User: My starting design is a 79-residue minibinder against a thioredoxin domain-containing protein from Acidithiobacillaceae.

Target: MVQKVSELGFWQRMSESRDWVILFFSSAGCASCKHWRRLLSEYERQRSDLVVWEVDAGIDMGLTREFEVYHLPALFLFRDGRYQRPIQVEARLPALDAWLKAREQWPAEELP

Starting design: DDYMDRFYDYYYAFKRYLRRGDVDAALQAFRQIVDVANDKTGQDFDRYYDRIEDLLYNGDGYYYYYRIYFFDLYFRLRA

Modelled complex:
């Protein structure tokens, strides 16, 4: 089950993470977010070293603004508490998996 | 809300100065946020200034973690 997180204490919690984290921004009115949530829930079950954190973009506006989220869904990759890059890939498990594996050794990008 | 407008004005200034490598100016922008938070809450957040200063001058690749302190102050200003 995709874990819902709030912006309260978010950066402290992220600083303590030793996982791959997919940060997933969504809202209740976002139909494509429902599909992504199911896909991400399945992916999380397949990988013990990866967790998905879901943020409600309509509630957690500080995080939404910090990641400059203008369109939903928006997905971002973290590793060991460090921001890596935006995830931009087709909403299919094989595509997401290949995308992540191809980029495991890429240098981290800077947050805006 | 005037507190949140001031927070973002100073936070974006902090990021701009830090990007330019002007650590002293970045720290002064953060000082302004601490002062706003002290004023609103009646509490003393001056220790956050010391933590950010240490992180920016002595942090080894952990400069990213300044967000811990900024967003704690964000919540206090938003509350």
């Amino acid at each position: 089950m995709v874990q819902k997180v709030s912006e309260l204490g978010f950066w402290q919690r992220m600083s303590e993470s030793r996982d791959w984290v997919i940060l997933f921004f969504s809202s209740a009115g976002c139909a494509s977010c429902k599909h992504w949530r199911r896909l991400l829930s399945e992916y999380e079950r397949q990988r013990s070293d990866l967790v998905v954190w879901e943020v409600d973009a309509g509630i957690d506006m500080g995080l939404t603004r910090e990641f400059e989220v203008y369109h939903l869904p928006a997905l971002f990759l973290f590793r060991d508490g460090r921001y890596q890059r935006p995830i931009q890939v087709e909403a299919r498990l094989p595509a997401l998996d290949a995308w992540l594996k191809a980029r495991e050794q890429w240098p981290a990008e800077e947050l805006p | 809300d005037d507190y949140m407008d001031r927070f973002y004005d100073y936070y974006y200034a902090f990021k701009r100065y830090l990007r330019r490598g002007d650590v002293d100016a970045a720290l002064q922008a953060f000082r302004q946020i601490v002062d706003v938070a002290n004023d609103k809450t009646g509490q003393d957040f001056d220790r956050y200034y010391d933590r950010i200063e240490d992180l920016l001058y002595n942090g080894d690749g952990y400069y990213y973690y300044y967000r811990i302190y900024f967003f704690d102050l964000y919540f206090r200003l938003r509350a």

How does it sit?

Reply: It uses two helices. From helix 4, Tyr64, Arg67, Ile68 and Phe71 surround target Trp11. From helix 1, Tyr8 and Tyr12 lie against target Arg65, while Tyr11 and Lys15 join Arg67 around target Glu66. These structures, and every shift in binding I describe, are computed and have not been checked by measurement.

User: Take the binder's phenylalanine 71 to methionine and tyrosine 74 to asparagine. Which is predicted to bind more tightly, this mutant or the start?

Reply: Phe71 rests on target Trp11, Gly62 and Glu66, and Tyr74 hydrogen-bonds to that glycine's backbone. The start is predicted to bind more tightly and remains the working design. Met71 keeps those neighbours and adds target Glu7, but Asn74 has no lasting contact, perhaps being too short. Elsewhere, Lys15 loses a salt bridge and Arg19 gains one.

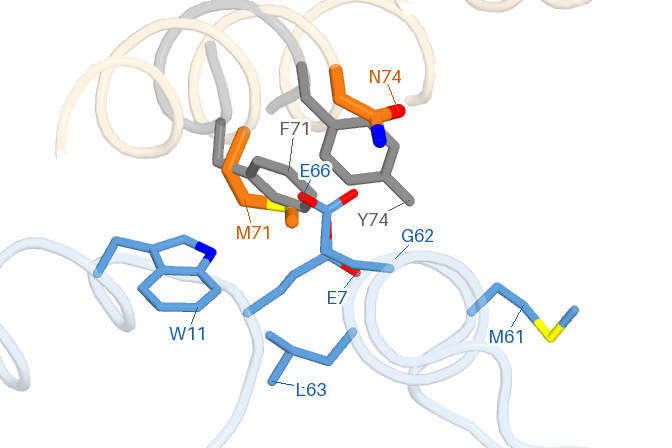
Phenylalanine 71 to methionine and tyrosine 74 to asparagine, with old side chains gray, new ones orange, and target residues including Trp11, Gly62 and Glu66 blue. In every panel, a dashed line is a polar contact in that particular model; only those that persist from model to model count as bonds in the text.

User: What verdict would you give tyrosine 63 to histidine with arginine 67 to phenylalanine?

Reply: Tyr63, in helix 4, only grazes target Glu110, whereas Arg67 lies against target Trp11 and Leu111 and salt-bridges target Glu66. Strongly unfavourable; predicted binding falls steeply. No reliable bound arrangement emerges. Losing the charge pair is a plausible cause, though neither substitution is tested alone.

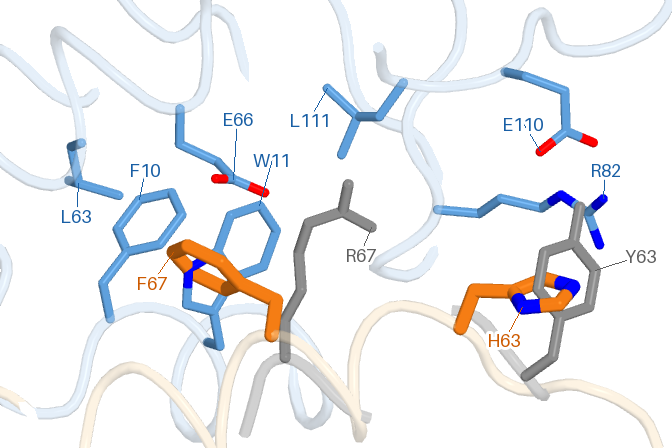
Arginine 67 to phenylalanine and tyrosine 63 to histidine, overlaid on the earlier pose near target Trp11, Glu66 and Glu110.

User: Does tyrosine 8 to glutamine with tyrosine 64 to leucine enhance predicted affinity?

Reply: Tyr8 leans on target Arg65, and Tyr64 on target Trp11, Tyr83 and Leu111. No, predicted affinity is greatly diminished, and the mutant's placement is uncertain. Glutamine may lack the flat surface that suits an arginine neighbour, but the two effects cannot be separated.

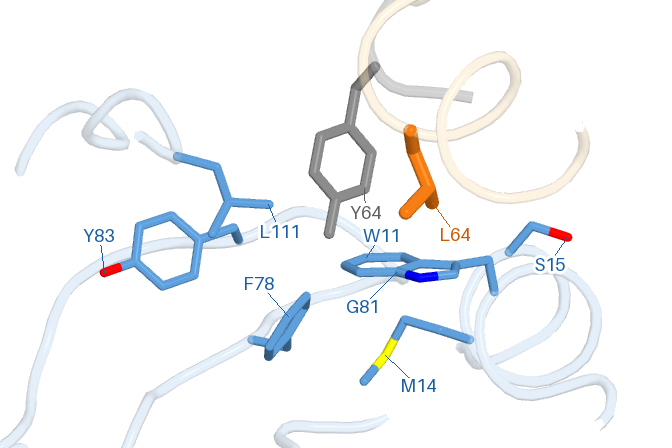
Tyrosine 64 to leucine, overlaid on the earlier pose near target Trp11, Tyr83 and Leu111.

User: Claim: arginine 19 to proline with tyrosine 65 to phenylalanine is expected to make a better binder. Agree or disagree?

Reply: Arg19, in helix 1, brushes target Pro112, and Tyr65, in helix 4, meets target Ser15. Disagree; it is predicted to bind far worse, with no dependable docking. Proline may distort helix 1, and the lost tyrosine hydroxyl could also matter.

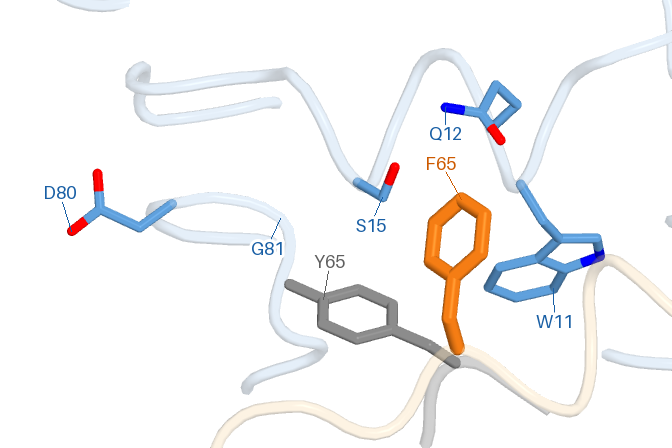
Tyrosine 65 to phenylalanine, overlaid on the earlier pose near target Ser15 and Gly81.

User: Is phenylalanine 71 to tryptophan with arginine 78 to leucine likely to strengthen binding?

Reply: Phe71 sits against target Trp11, Gly62 and Glu66, while Arg78, further along helix 4, pairs with target Glu7. No, it is expected to weaken it. Trp71 keeps the same partners, but Leu78 cannot form the salt bridge and Tyr74 loses its packing against target Gly62. Either loss could contribute.

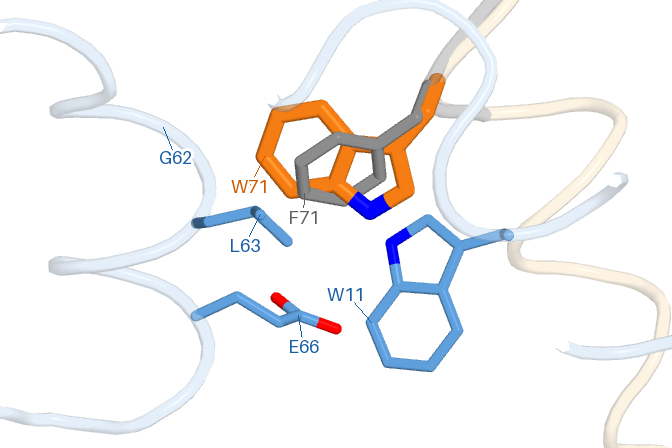
Phenylalanine 71 to tryptophan beside target Trp11, Gly62, Leu63 and Glu66.

User: Compare phenylalanine 71 to isoleucine plus arginine 78 to lysine with the working design. Which is expected to bind more tightly?

Reply: These replace the same ring on target Trp11 and the same partner of target Glu7. The working design wins by a wide predicted margin. The mutant finds no convincing position. Since lysine keeps the charge, I suspect that branched isoleucine replaces the ring poorly, although lysine's shorter reach may count too.

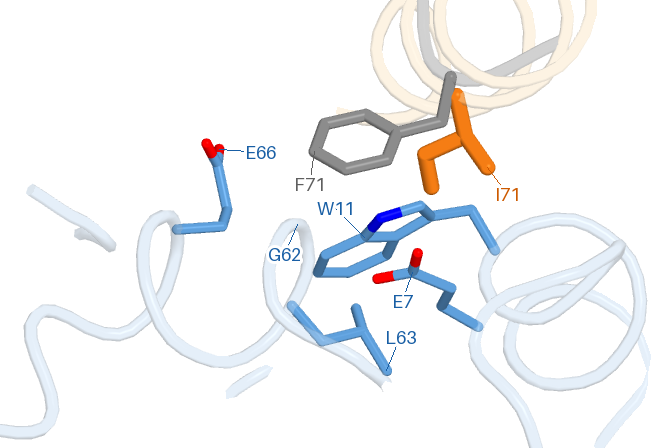
Phenylalanine 71 to isoleucine, overlaid on the earlier pose near target Trp11, Gly62 and Glu66.

User: What is your verdict on arginine 67 to leucine with arginine 78 to lysine?

Reply: These arginines pair with target Glu66 and Glu7, respectively. Very unfavourable; computed binding drops sharply, leaving no trustworthy contacts to inspect. Leucine can mimic arginine's hydrocarbon stem but not its charged tip, which probably matters beside target Glu66.

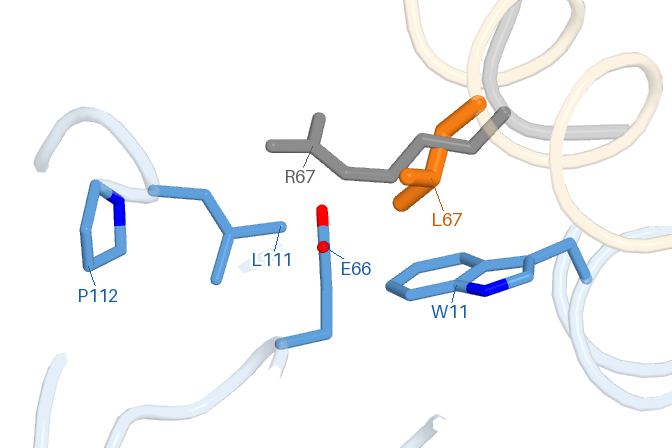
Arginine 67 to leucine, overlaid on the earlier pose near target Trp11, Glu66 and Leu111.

User: Does tyrosine 11 to asparagine with tyrosine 65 to leucine show enhanced computed affinity?

Reply: Tyr11 both presses against and hydrogen-bonds to target Glu66, and Tyr65 touches target Ser15. No, modelled affinity is diminished. Asn11 keeps only the hydrogen bond, Leu65 has no steady partner, and Tyr12 lets go of target Arg65. New contacts, including Arg19 with target Glu110 and Leu111, apparently do not repay the lost aromatic packing.

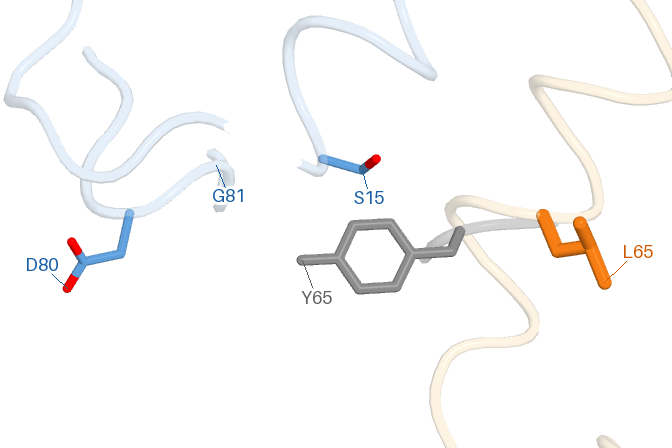
Tyrosine 65 to leucine with target Ser15, Asp80 and Gly81.

User: Claim: tyrosine 74 to threonine with arginine 78 to glycine improves modelled binding. Do you agree?

Reply: Tyr74 holds the backbone of target Gly62, and Arg78 the charge of target Glu7. I disagree; it is predicted to bind worse, and its bound position is unclear. Both replacements are probably too short to reach those partners, and glycine may loosen the helix.

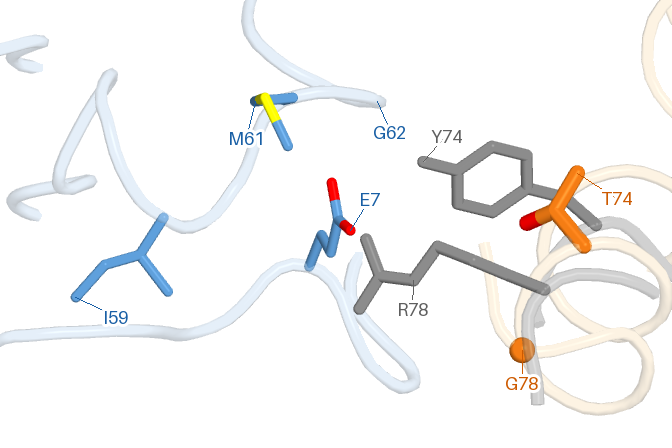
Tyrosine 74 to threonine and arginine 78 to glycine, overlaid on the earlier pose near target Glu7 and Gly62.

User: Is tyrosine 10 to histidine with tyrosine 64 to asparagine likely to strengthen binding?

Reply: Tyr10, in helix 1, has no regular target contact, while Tyr64 lies among target Trp11, Tyr83 and Leu111. Yes, the prediction is stronger binding, and this mutant becomes the working design. His10 stays off the target and Asn64 merely skims target Arg82. Arg19 gains a hydrogen bond to the backbone of target Leu111, while Tyr12 loses packing against target Arg65. The contacts do not clearly explain the gain, but the ring at 64 appears dispensable.

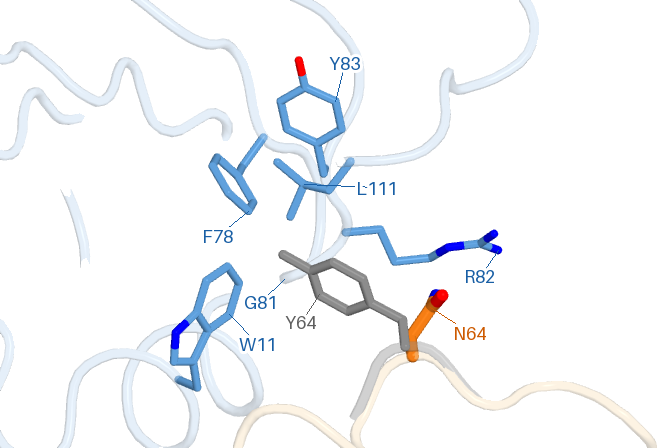
Tyrosine 64 to asparagine with target Trp11, Arg82, Tyr83 and Leu111.

User: Which has the higher predicted affinity, this working design or its mutant with arginine 67 to tryptophan and isoleucine 68 to methionine?

Reply: Both old residues flank target Trp11; Arg67 also pairs with target Glu66, and Ile68 touches target Gln12. The working design is predicted to bind far more tightly. The mutant cannot be placed reliably, possibly because it removes the charge and crowds the target's tryptophan.

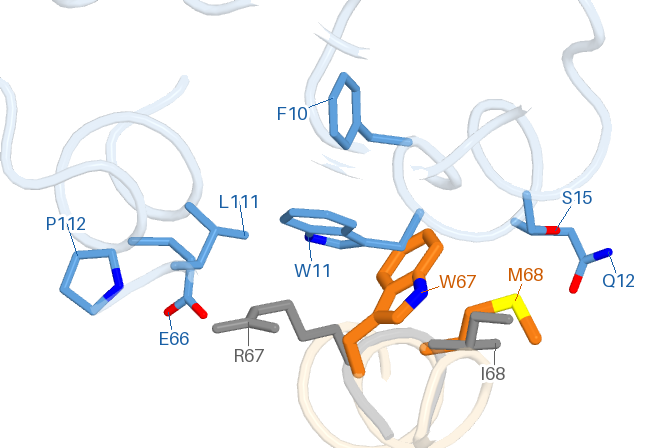
Arginine 67 to tryptophan and isoleucine 68 to methionine, overlaid on the earlier pose near target Trp11, Gln12 and Glu66.

User: How would you judge asparagine 58 to arginine with tyrosine 63 to lysine?

Reply: Neither Asn58, in helix 3, nor Tyr63 consistently touches the target in the working design. Favourable; predicted binding goes up, and both substitutions carry forward. Neither new residue holds a contact, though Tyr12 settles back against target Arg65. Added positive charge might complement the site's glutamates from a distance, but no direct contact shows this.

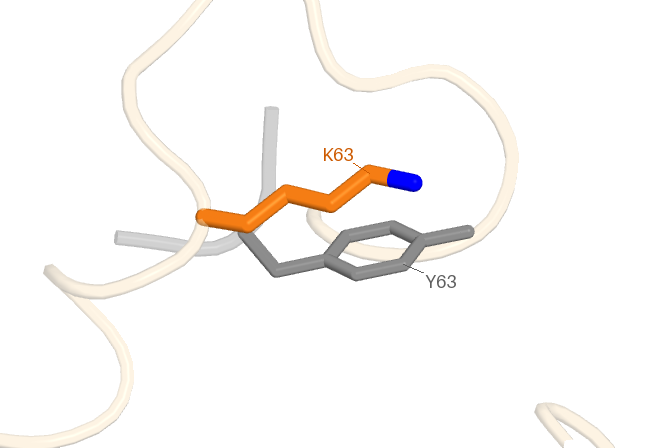
Tyrosine 63 to lysine, with no target residue close enough to draw.

User: Does arginine 19 to phenylalanine with phenylalanine 75 to glutamine enhance modelled affinity?

Reply: Arg19 now bonds to the backbone of target Leu111 and rests on target Pro112. Phe75, in helix 4, covers target Glu7 and Leu8. No, expected affinity is much diminished, with no well-defined complex. The mutant probably sacrifices a hydrogen bond at one end of the interface and nonpolar packing at the other.

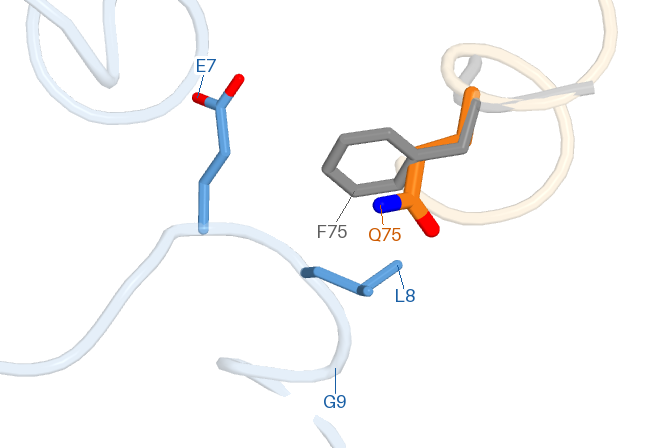
Phenylalanine 75 to glutamine, overlaid on the earlier pose near target Glu7 and Leu8.

User: Claim: arginine 67 to phenylalanine with tyrosine 74 to leucine beats the working design. Agree or disagree?

Reply: Arg67 engages target Trp11, Glu66 and Leu111, and now the backbone of target Pro112. Tyr74 lies over target Gly62. Disagree; modelled binding is far worse and the docking is unresolved. Each mutant lacking Arg67 so far fares badly, which implicates that loss, although another substitution always accompanies it.

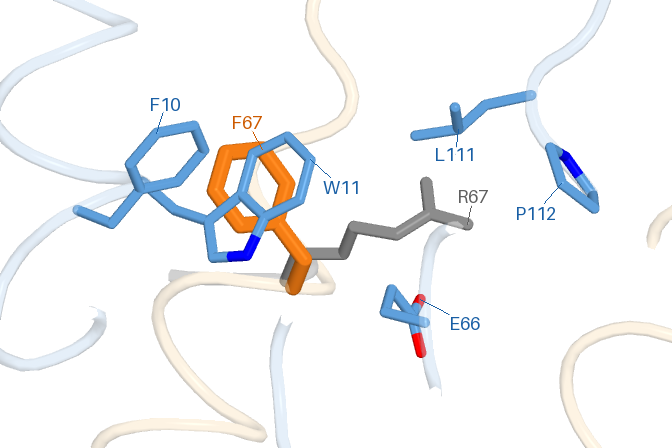
Arginine 67 to phenylalanine, overlaid on the earlier pose near target Trp11, Glu66 and Pro112.

User: Is tyrosine 8 to glutamine with lysine 15 to alanine likely to strengthen binding?

Reply: Tyr8 contacts target Arg65, while Lys15 links target Glu66 and the backbone of target Pro112. No, it is predicted to weaken it greatly, and no credible binding mode appears. Alanine can make neither of lysine's polar contacts. Gln8 also features in another large drop, so either substitution may be responsible.

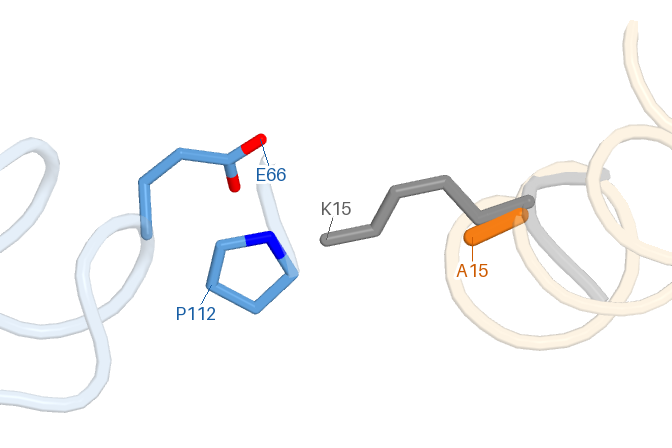
Lysine 15 to alanine, overlaid on the earlier pose near target Glu66 and Pro112.

User: Compare isoleucine 33 to valine plus alanine 37 to valine with the working design. Which is expected to be tighter?

Reply: Both old residues sit in helix 2, with no sustained target contact. The mutant is predicted to be tighter and becomes the working design. The valines also stay off the target, but Phe71 gains contact with target Leu63. Repacking within the binder may adjust how helix 4 sits.

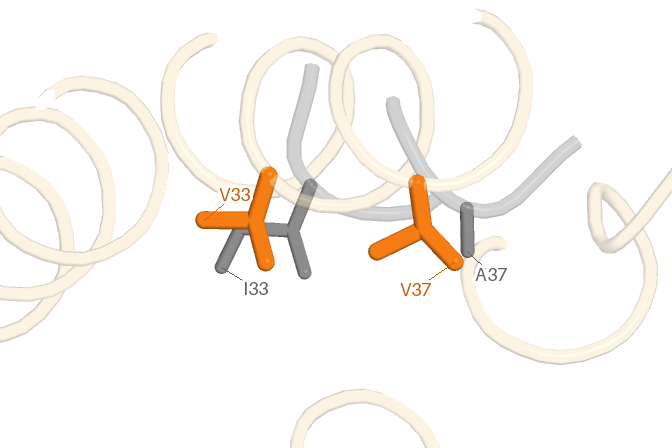
Isoleucine 33 to valine and alanine 37 to valine, with no target residue close enough to draw.

User: Which design is best overall?

Reply: This last one, predicted to bind far better than the start, with a confidently modelled interface. It carries His10, Val33, Val37, Arg58, Lys63 and Asn64, of which only Asn64 contacts the target, at Leu111.

Final design: DDYMDRFYDHYYAFKRYLRRGDVDAALQAFRQVVDVVNDKTGQDFDRYYDRIEDLLYRGDGYKNYYRIYFFDLYFRLRA

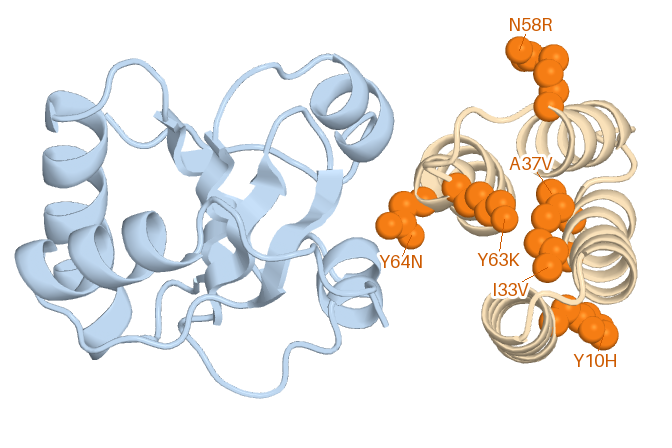
The whole final complex, with the target pale blue, the binder pale orange, and side chains that differ from the start as orange spheres.

User: What does this target want from a binder?

Reply: The predictions favour positive side chains facing its glutamates: Arg67 and Lys15 at target Glu66, Arg78 at target Glu7, and Arg19 at target Glu110. They favour nonpolar packing from Ile68 and Phe71 against target Trp11, and from Phe75 against target Leu8. Tyrosines supply broad surfaces and several hydrogen bonds: Tyr8 and Tyr12 at target Arg65, Tyr11 at target Glu66, Tyr74 at target Gly62, Tyr65 at target Ser15 and Gly81, and the loop's Tyr62 at target Arg82 and Tyr83.

Because substitutions come in pairs, individual roles remain inferences. Still, the predictions argue against hydrophobic replacements for Arg67, trading those interface rings for smaller side chains, and proline in helix 1. They favour preserving that binding face while adjusting its edge and supporting helices, with small polar Asn64, positive Arg58 and Lys63, and valines in helix 2.